# Fitting an antibody to a tail assembly protein

An alanine, with only a methyl group for a side chain, sat at the centre of this site on the target, a tail assembly protein. Residues from all three heavy-chain binding loops of the starting antibody Fv gathered around it. Every structure and outcome here came from a computer model of binding, and none was measured.

Target sequence: MIVTVQHLHTVPTWTTRQGYCHGRAREFFRRHGLDWMAFLQNGIEADLLIATGDALALKLVEHARQEVADGR

Starting antibody: VH: QVQLVQSGAEVKKPGASVKVSCKASGYTFTSDVINWVRQAPRQGLEWMGMILPSHNYTRYAQKFKDRVTMTRDTSTSTVYMELSSLRSEDTAVYYCARQWMSIYYVRIDYWGQGTLVTVSS VL: DIVMTQTPLSLSVTPGQPASISCRSSESLLDELGKYRLYWYLHKPGQPPQLLIYLASNRFSGVPDRFSGSGSGTDFTLKISRVEAEDVGVYYCMQLLEMPYTFGGGTKVEIK

Predicted complex (target, then binder):
């Protein structure tokens, strides 16, 4: 399953806005050795995000799975 | 049954390298992480790093990052851990262990039998 | 790094009696999905580590009912309701929240 930048923009947060900040997401990718620009262009396999074990990744994958289940 | 079978015990001299293999069966090899964990004599368990075989994605504990390399061969469902510049402190039993990649039920559940690596002059 | 502290370091138990092992983490182990990333292993002599409890409180397949895990935040407990001879070994807690993944120092359980 591919997690996309659209999923990143629509992930629910406990704050007042949808989506995850690009700056924070880019830092996550850098910290875990993941390609941010490839993600922006093509998305990323959910398995890579899960393999990081990071809380950001888990929330994003859960959201992306829900979106796919809802036909998005 | 998930099963991880490791290569046999090795004796090495300081400064050499060792490459331990871990052959997986009973699950989809490419879909789950393999972790490497070691235990030195009379010591606790120490995580060394991981590999996700589908993407050849690796992360290493800082302590080992300059000396460890993890690789895989998907055609044989085998991962490898190579540790270079061996010291006597690297004498340990080395384990591979499968991490199930469920976000709801994640766990490191099945372990290889262990490989004793002895570093002595 | 998340530091995992186990107590006691060793435990000598009369067969059939309960045992309790404590694990404390230096930071909360709560993940974004509401799960505690805390695991218990038994390392018997001559065998690889065996998973007992995953995500703080779930028994792994084939683990007897006498094993139970509990806790939240930074404080976790493994309980053995009636210790049997086969339970001898070193028990480790482990966190799977943040790399590097880290283990407690171990609790040696033996029969008196």
């Amino acid at each position: 399953m591919i997690v996309t930048v659209q999923h990143l923009h629509t992930v629910p947060t406990w704050t007042t806005r949808q989506g995850y900040c690009h700056g924070r997401a880019r830092e996550f990718f850098r910290r875990h050795g993941l390609d941010w620009m490839a993600f922006l262009q093509n998305g990323i396999e959910a398995d890579l995000l899960i393999a990081t074990g990071d809380a950001l990744a888990l929330k994003l994958v859960e959201h992306a799975r829900q979106e796919v289940a809802d036909g998005r | 049954q998930v099963q991880l079978v490791q290569s046999g015990a090795e004796v090495k001299k300081p400064g050499a390298s060792v490459k331990v293999s871990c052959k997986a069966s009973g699950y989809t090899f490419t879909s789950d992480v393999i972790n490497w964990v070691r235990q030195a004599p009379r010591q606790g368990l120490e995580w060394m790093g991981m590999i996700l075989p589908s993407h050849n994605y690796t992360r290493y504990a800082q302590k080992f990052k300059d000396r460890v390399t993890m690789t895989r061969d998907t055609s044989t469902s085998t991962v490898y851990m190579e540790l270079s510049s061996l010291r006597s402190e690297d004498t340990a039993v080395y384990y591979c262990a499968r991490q199930w990649m469920s976000i709801y039920y994640v766990r490191i559940d099945y372990w290889g039998q262990g490989t004793l690596v002895t570093v002595s002059s | 790094d998340i530091v995992m502290t186990q107590t006691p370091l060793s435990l000598s138990v009369t067969p059939g009696q309960p045992a309790s092992i404590s694990c404390r983490s230096s930071e909360s182990l709560l993940d974004e999905l509401g799960k505690y990333r805390l695991y218990w292993y038994l390392h018997k002599p001559g065998q690889p580590p065996q998973l007992l409890i995953y995500l703080a409180s779930n028994r792994f397949s084939g683990v007897p009912d006498r094993f139970s895990g509990s806790g939240s935040g930074t404080d976790f407990t493994l309980k053995i309701s009636r210790v049997e001879a086969e339970d001898v070994g070193v028990y480790y807690c482990m966190q799977l929240l943040e790399m590097p993944y880290t283990f407690g120092g171990g609790t040696k359980v033996e029969i008196k």

Antibody residues carry H: for the heavy chain or L: for the light chain and are numbered sequentially along each. Target residues, such as that alanine, Ala51, have no prefix. Each step was made on, and compared with, the current lead, initially the starting antibody.

## 1. H:L52W + H:H55Y

With H:L52W + H:H55Y, the antibody was predicted to bind far more weakly. In CDR-H2, H:Leu52 had rested against Asp47, Leu48 and Ala51, and H:His55 against Glu45 and Leu48. The variant could not be placed reliably on the target, perhaps because the larger rings crowded this closely fitted patch.

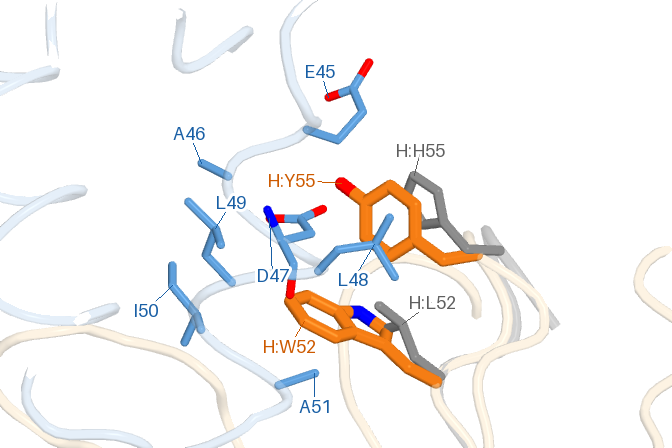
H:L52W + H:H55Y laid onto the earlier pose near Glu45, Asp47, Leu48 and Ala51, with old side chains gray, new ones orange and target residues blue. Throughout, dashed lines are the polar contacts of just the one model drawn; the text goes by what most predictions agree on, which may be fewer bonds.

## 2. H:R59Y + L:L33E

H:R59Y + L:L33E was computed to be unfavorable. H:Arg59 had hydrogen-bonded to the backbone of Arg31 and His32, while L:Leu33 in CDR-L1 had lain against Glu62. A glutamate beside Glu62 could have been repelled, but no dependable structure emerged to show this.

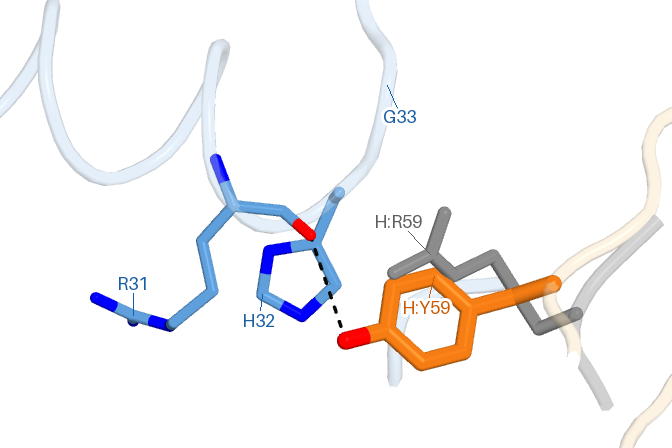
H:R59Y beside target Arg31, His32 and Gly33.

## 3. H:I103L + H:Y104W

Weaker binding was predicted for H:I103L + H:Y104W, both in CDR-H3. H:Ile103 had touched Ile50, Leu58 and Glu62; leucine kept the last two but traded Ile50 for Arg65. Tryptophan leaned on Glu62 without the hydrogen bond that H:Tyr104 had made. Either the lost hydrophobic contact or the lost bond could have been responsible.

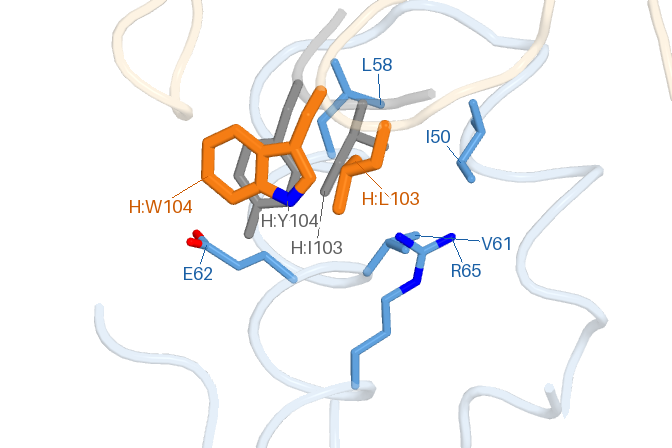
H:I103L + H:Y104W with target Ile50, Leu58, Glu62 and Arg65.

## 4. H:I103Q + L:L33W

The pair H:I103Q + L:L33W was computed to be strongly unfavorable. Glutamine put a polar amide where isoleucine had met the hydrophobic Ile50 and Leu58, and tryptophan added bulk where L:Leu33 had met Glu62. Both were plausible costs, although the new contacts were uncertain.

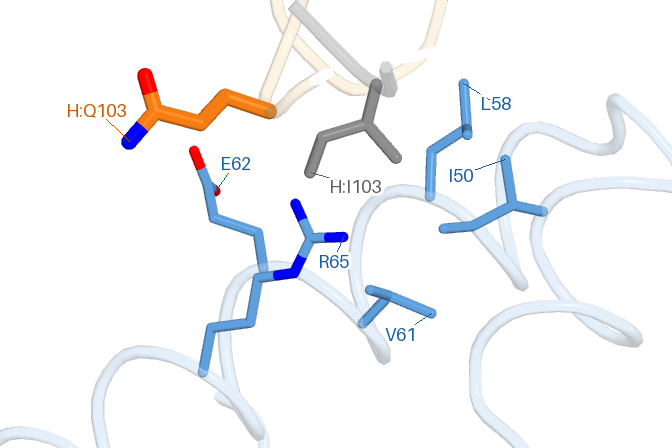
H:I103Q superimposed on the earlier pose, near target Ile50, Leu58 and Glu62.

## 5. H:I103L + H:Y104F

H:I103L + H:Y104F was predicted to bind more weakly. Its placement was unresolved, but phenylalanine lacks the hydroxyl that lets tyrosine bond to Glu62. Because leucine appeared here and in step 3, neither step isolated the value of that bond.

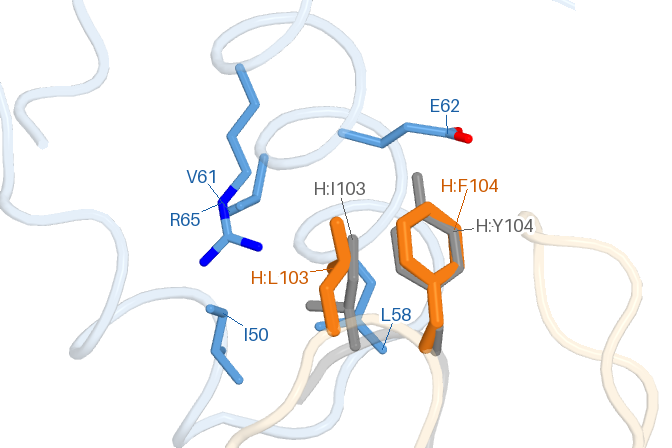
H:I103L + H:Y104F alongside target Ile50, Leu58 and Glu62.

## 6. H:Y104R + L:R37Y

Predicted binding fell sharply with H:Y104R + L:R37Y. The substitutions removed the tyrosine bonded to Glu62 and a CDR-L1 arginine that had grazed Gly53 and Leu58. Although the new arginine could in principle have paired with Glu62, the model found no convincing arrangement.

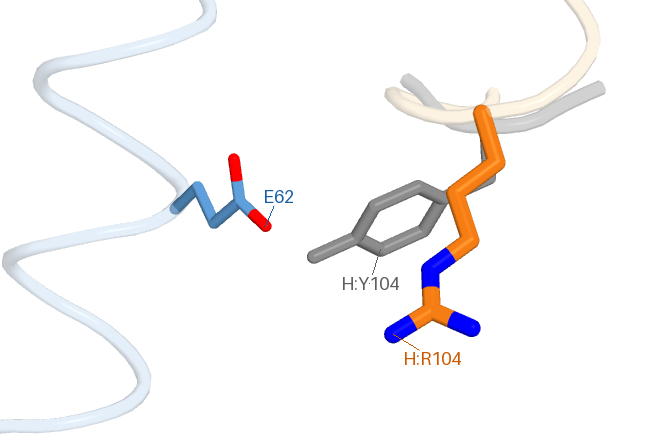
H:Y104R next to target Glu62.

## 7. H:M50V + H:H55K

H:M50V + H:H55K was computed to be unfavorable. H:Met50 had only brushed Ala51, and valine is shorter. Lysine offered a charge complementary to Glu45 but gave up the ring that had fitted against Glu45 and Leu48. Without a trustworthy structure, the cause remained open.

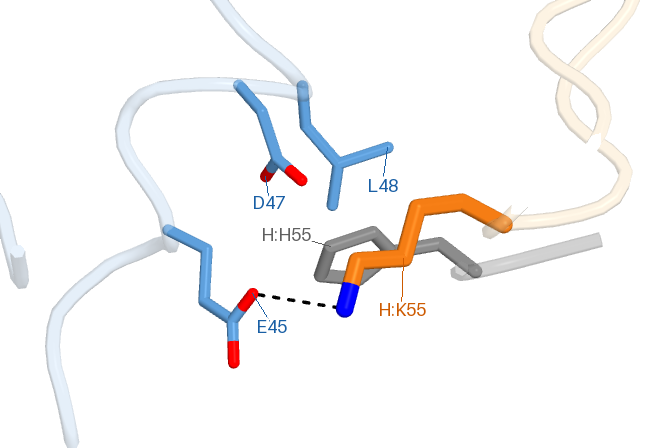
H:H55K near target Glu45, Asp47 and Leu48.

## 8. H:H55F + H:Y57W

The variant H:H55F + H:Y57W was predicted to bind much more weakly. H:Tyr57 had hydrogen-bonded to the backbone of His32 while contacting Leu34, Leu48 and Ala51. The new contacts could not be established, but both replacements altered ring shape and polar groups, suggesting that aromatic character alone was insufficient here.

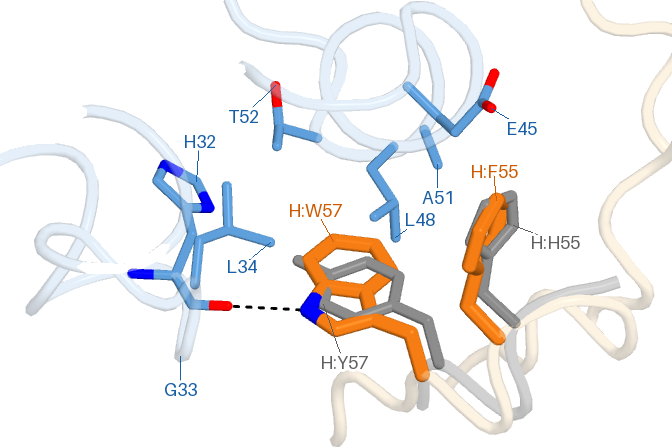
H:H55F + H:Y57W among target His32, Leu34, Glu45, Leu48 and Ala51.

## 9. L:D31S + L:E32K

L:D31S + L:E32K was computed to be highly unfavorable. L:Glu32 had rested on Ala55, whereas L:Asp31 had no consistent partner. Those sparse contacts did not explain so large a loss, and the variant's pose was uncertain. Removing two negative charges and adding a positive one near the target's Lys59 may have contributed.

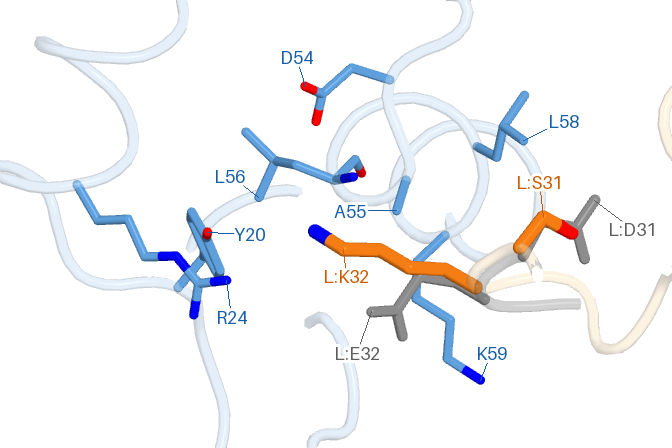
L:D31S + L:E32K laid onto the earlier pose, with target Asp54, Ala55, Leu56 and Lys59.

## 10. H:V106I

The single substitution H:V106I was predicted to tighten binding, and this variant became the current lead. Valine had made no lasting contact from CDR-H3; isoleucine, one carbon larger, just reached Gly53 and Leu58. Elsewhere, L:Asp31 met Ala55 and L:Arg37 bonded to the Gly53 backbone, while L:Leu33 left Glu62. Some of the benefit may therefore have come from neighbors settling differently.

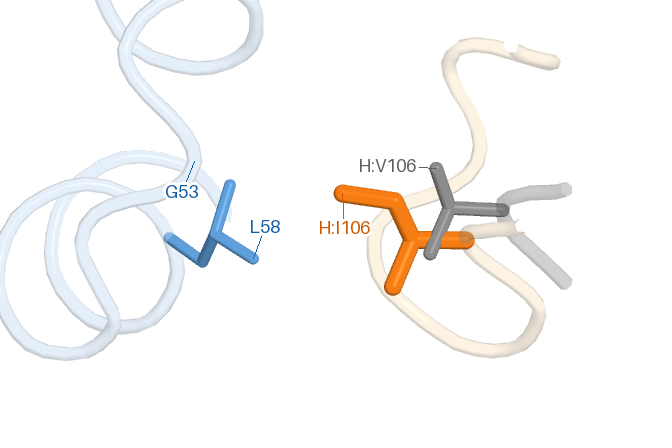
H:V106I beside target Gly53 and Leu58.

## 11. H:R59L + H:I106M

H:R59L + H:I106M was computed to be favorable, and both substitutions were carried forward. Leucine stayed against His32 but gave up arginine's bond to the Arg31 backbone. The longer, flexible methionine turned a glancing touch on Leu58 into real packing.

H:Met50 also settled against Ala51, H:Tyr57 against Thr52 and L:Leu33 against Glu62, although H:Ile103 lost Leu58 and L:Arg37 lost its Gly53 bond. Broader packing seemed to outweigh the lost hydrogen bonds, with neither substitution separately creditable.

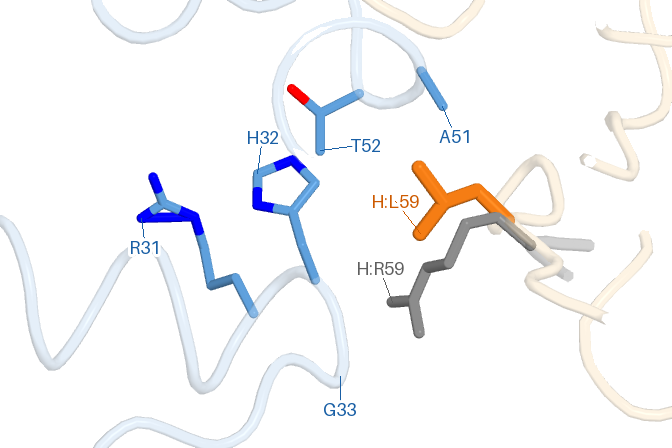
H:R59L with target Arg31, His32, Ala51 and Thr52.

## 12. H:Q99R + L:R37K

Tighter binding was predicted for H:Q99R + L:R37K, which became the current lead. H:Gln99 in CDR-H3 had lacked a stable target contact, but arginine lay against Ala51 and hydrogen-bonded to the backbone of Ile50 and Ala51. Carbonyl oxygens near a helix end are often available to such a long hydrogen-bond donor.

L:Lys37 only skimmed Gly53 and Leu58, while H:Met101 gained Asp47 and H:Ile103 regained Leu58. The arginine bonds offered a plausible explanation, but neither substitution was tested alone.

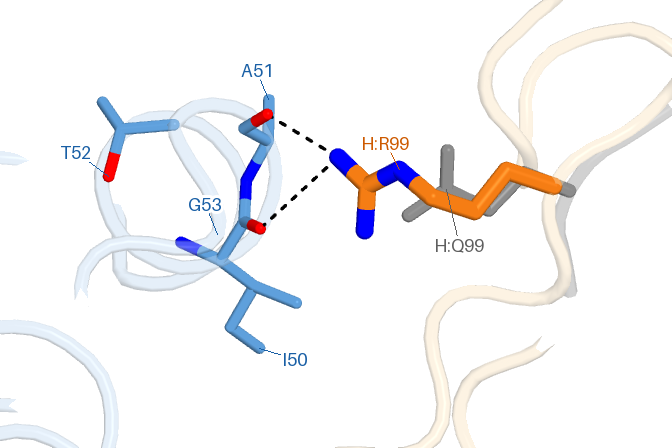
H:Q99R near target Ile50, Ala51, Thr52 and Gly53.

## 13. H:Y104R + H:M106K

H:Y104R + H:M106K was predicted to bind far more weakly. Arginine replaced tyrosine's hydrogen bond to Glu62 with a salt bridge and touched Leu58. Lysine bonded to the Gly53 backbone but lost methionine's contact with Leu58. Among other changes, H:Arg99 lost its Ile50 bond and L:Glu32 approached the similarly charged Asp54. Stripping water from two charges beside a hydrophobic patch may have cost more than the new bonds returned.

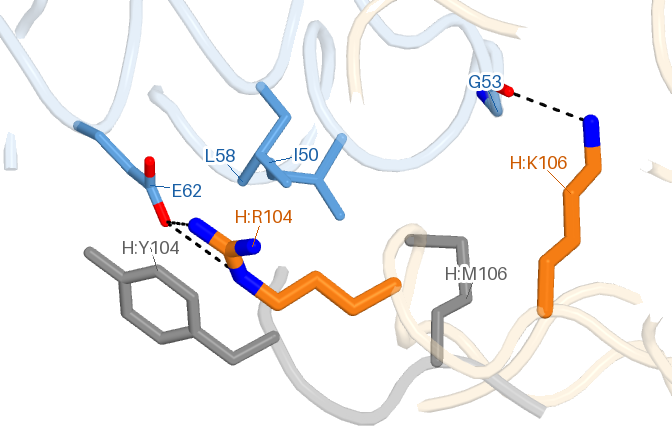
H:Y104R + H:M106K with target Ile50, Gly53, Leu58 and Glu62.

## 14. L:E32Q + L:K37W

L:E32Q + L:K37W left predicted binding essentially unchanged and was not retained. L:Glu32 had contacted Ala55, Leu56 and Lys59; glutamine met Trp14 and Leu56. Tryptophan pressed on Leu58 more fully than lysine had, but L:Leu33 lost that residue and H:Arg99 lost its Ile50 bond. Gains and losses apparently cancelled.

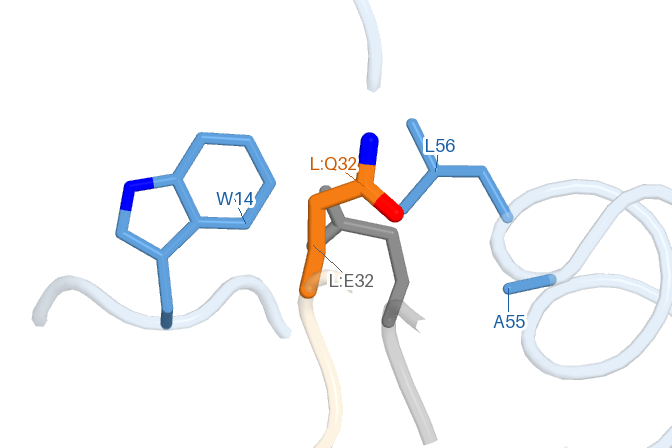
L:E32Q near target Trp14, Ala55 and Leu56, with the old antibody laid onto the new pose.

## 15. H:M101I

H:M101I was computed to be unfavorable. Isoleucine kept methionine's partners, Asp47, Ile50 and Ala51, while H:Leu52 gained Leu48 and H:Ile103 gained Val61. The contacts did not explain the loss; possibly the branched side chain fitted less comfortably than flexible methionine.

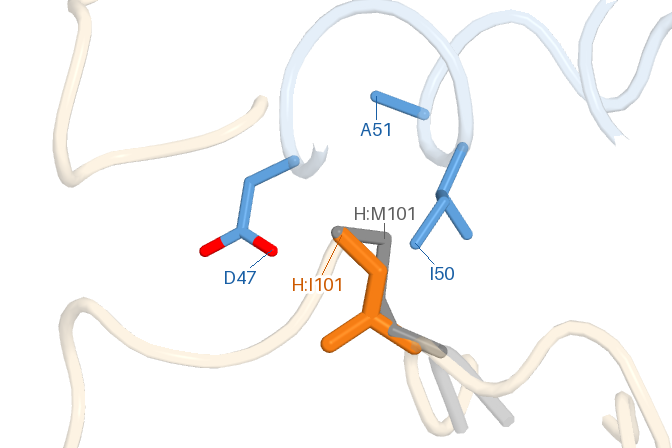
H:M101I against target Asp47, Ile50 and Ala51.

## The resulting design

The best design came from step 12 and was predicted to bind far more tightly than the start, with a confidently modelled interface. It carried H:R59L + H:Q99R + H:V106M + L:R37K.

Final antibody: VH: QVQLVQSGAEVKKPGASVKVSCKASGYTFTSDVINWVRQAPRQGLEWMGMILPSHNYTLYAQKFKDRVTMTRDTSTSTVYMELSSLRSEDTAVYYCARRWMSIYYMRIDYWGQGTLVTVSS VL: DIVMTQTPLSLSVTPGQPASISCRSSESLLDELGKYKLYWYLHKPGQPPQLLIYLASNRFSGVPDRFSGSGSGTDFTLKISRVEAEDVGVYYCMQLLEMPYTFGGGTKVEIK

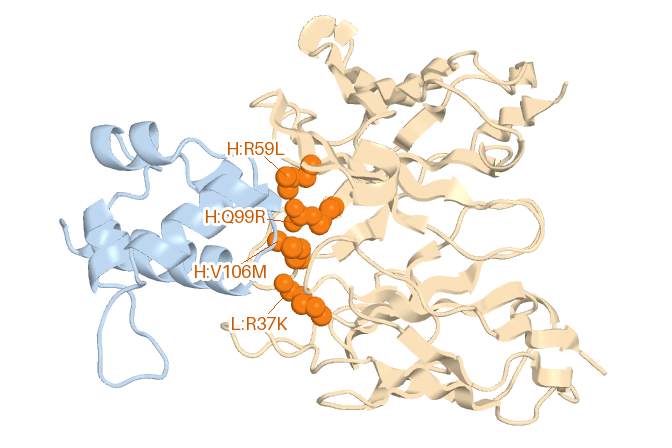
The whole final complex, with the target pale blue, the antibody pale orange and side chains that differ from the start as orange spheres.

## What the target wanted

The predictions favored close packing around Ala51 by H:Val33, H:Met50, H:Leu52, H:Tyr57 and an unbranched H:Met101, with H:Leu59 against His32. Hydrophobic H:Ile103 and H:Met106 suited the Leu58 patch. Polar groups fitted where they had specific partners: H:Arg99 with the Ile50 and Ala51 backbone, H:Tyr57 with the His32 backbone, H:His55 with Glu45 and H:Tyr104 with Glu62. L:Glu32 and L:Leu33 covered the neighboring helix.

With the caution that most substitutions came in pairs, the predictions argued against larger rings at H:52, H:55 and H:57, replacing H:Tyr104 or L:Leu33, placing polar or charged side chains at H:103 and H:106, and turning the acidic pair in CDR-L1 positive.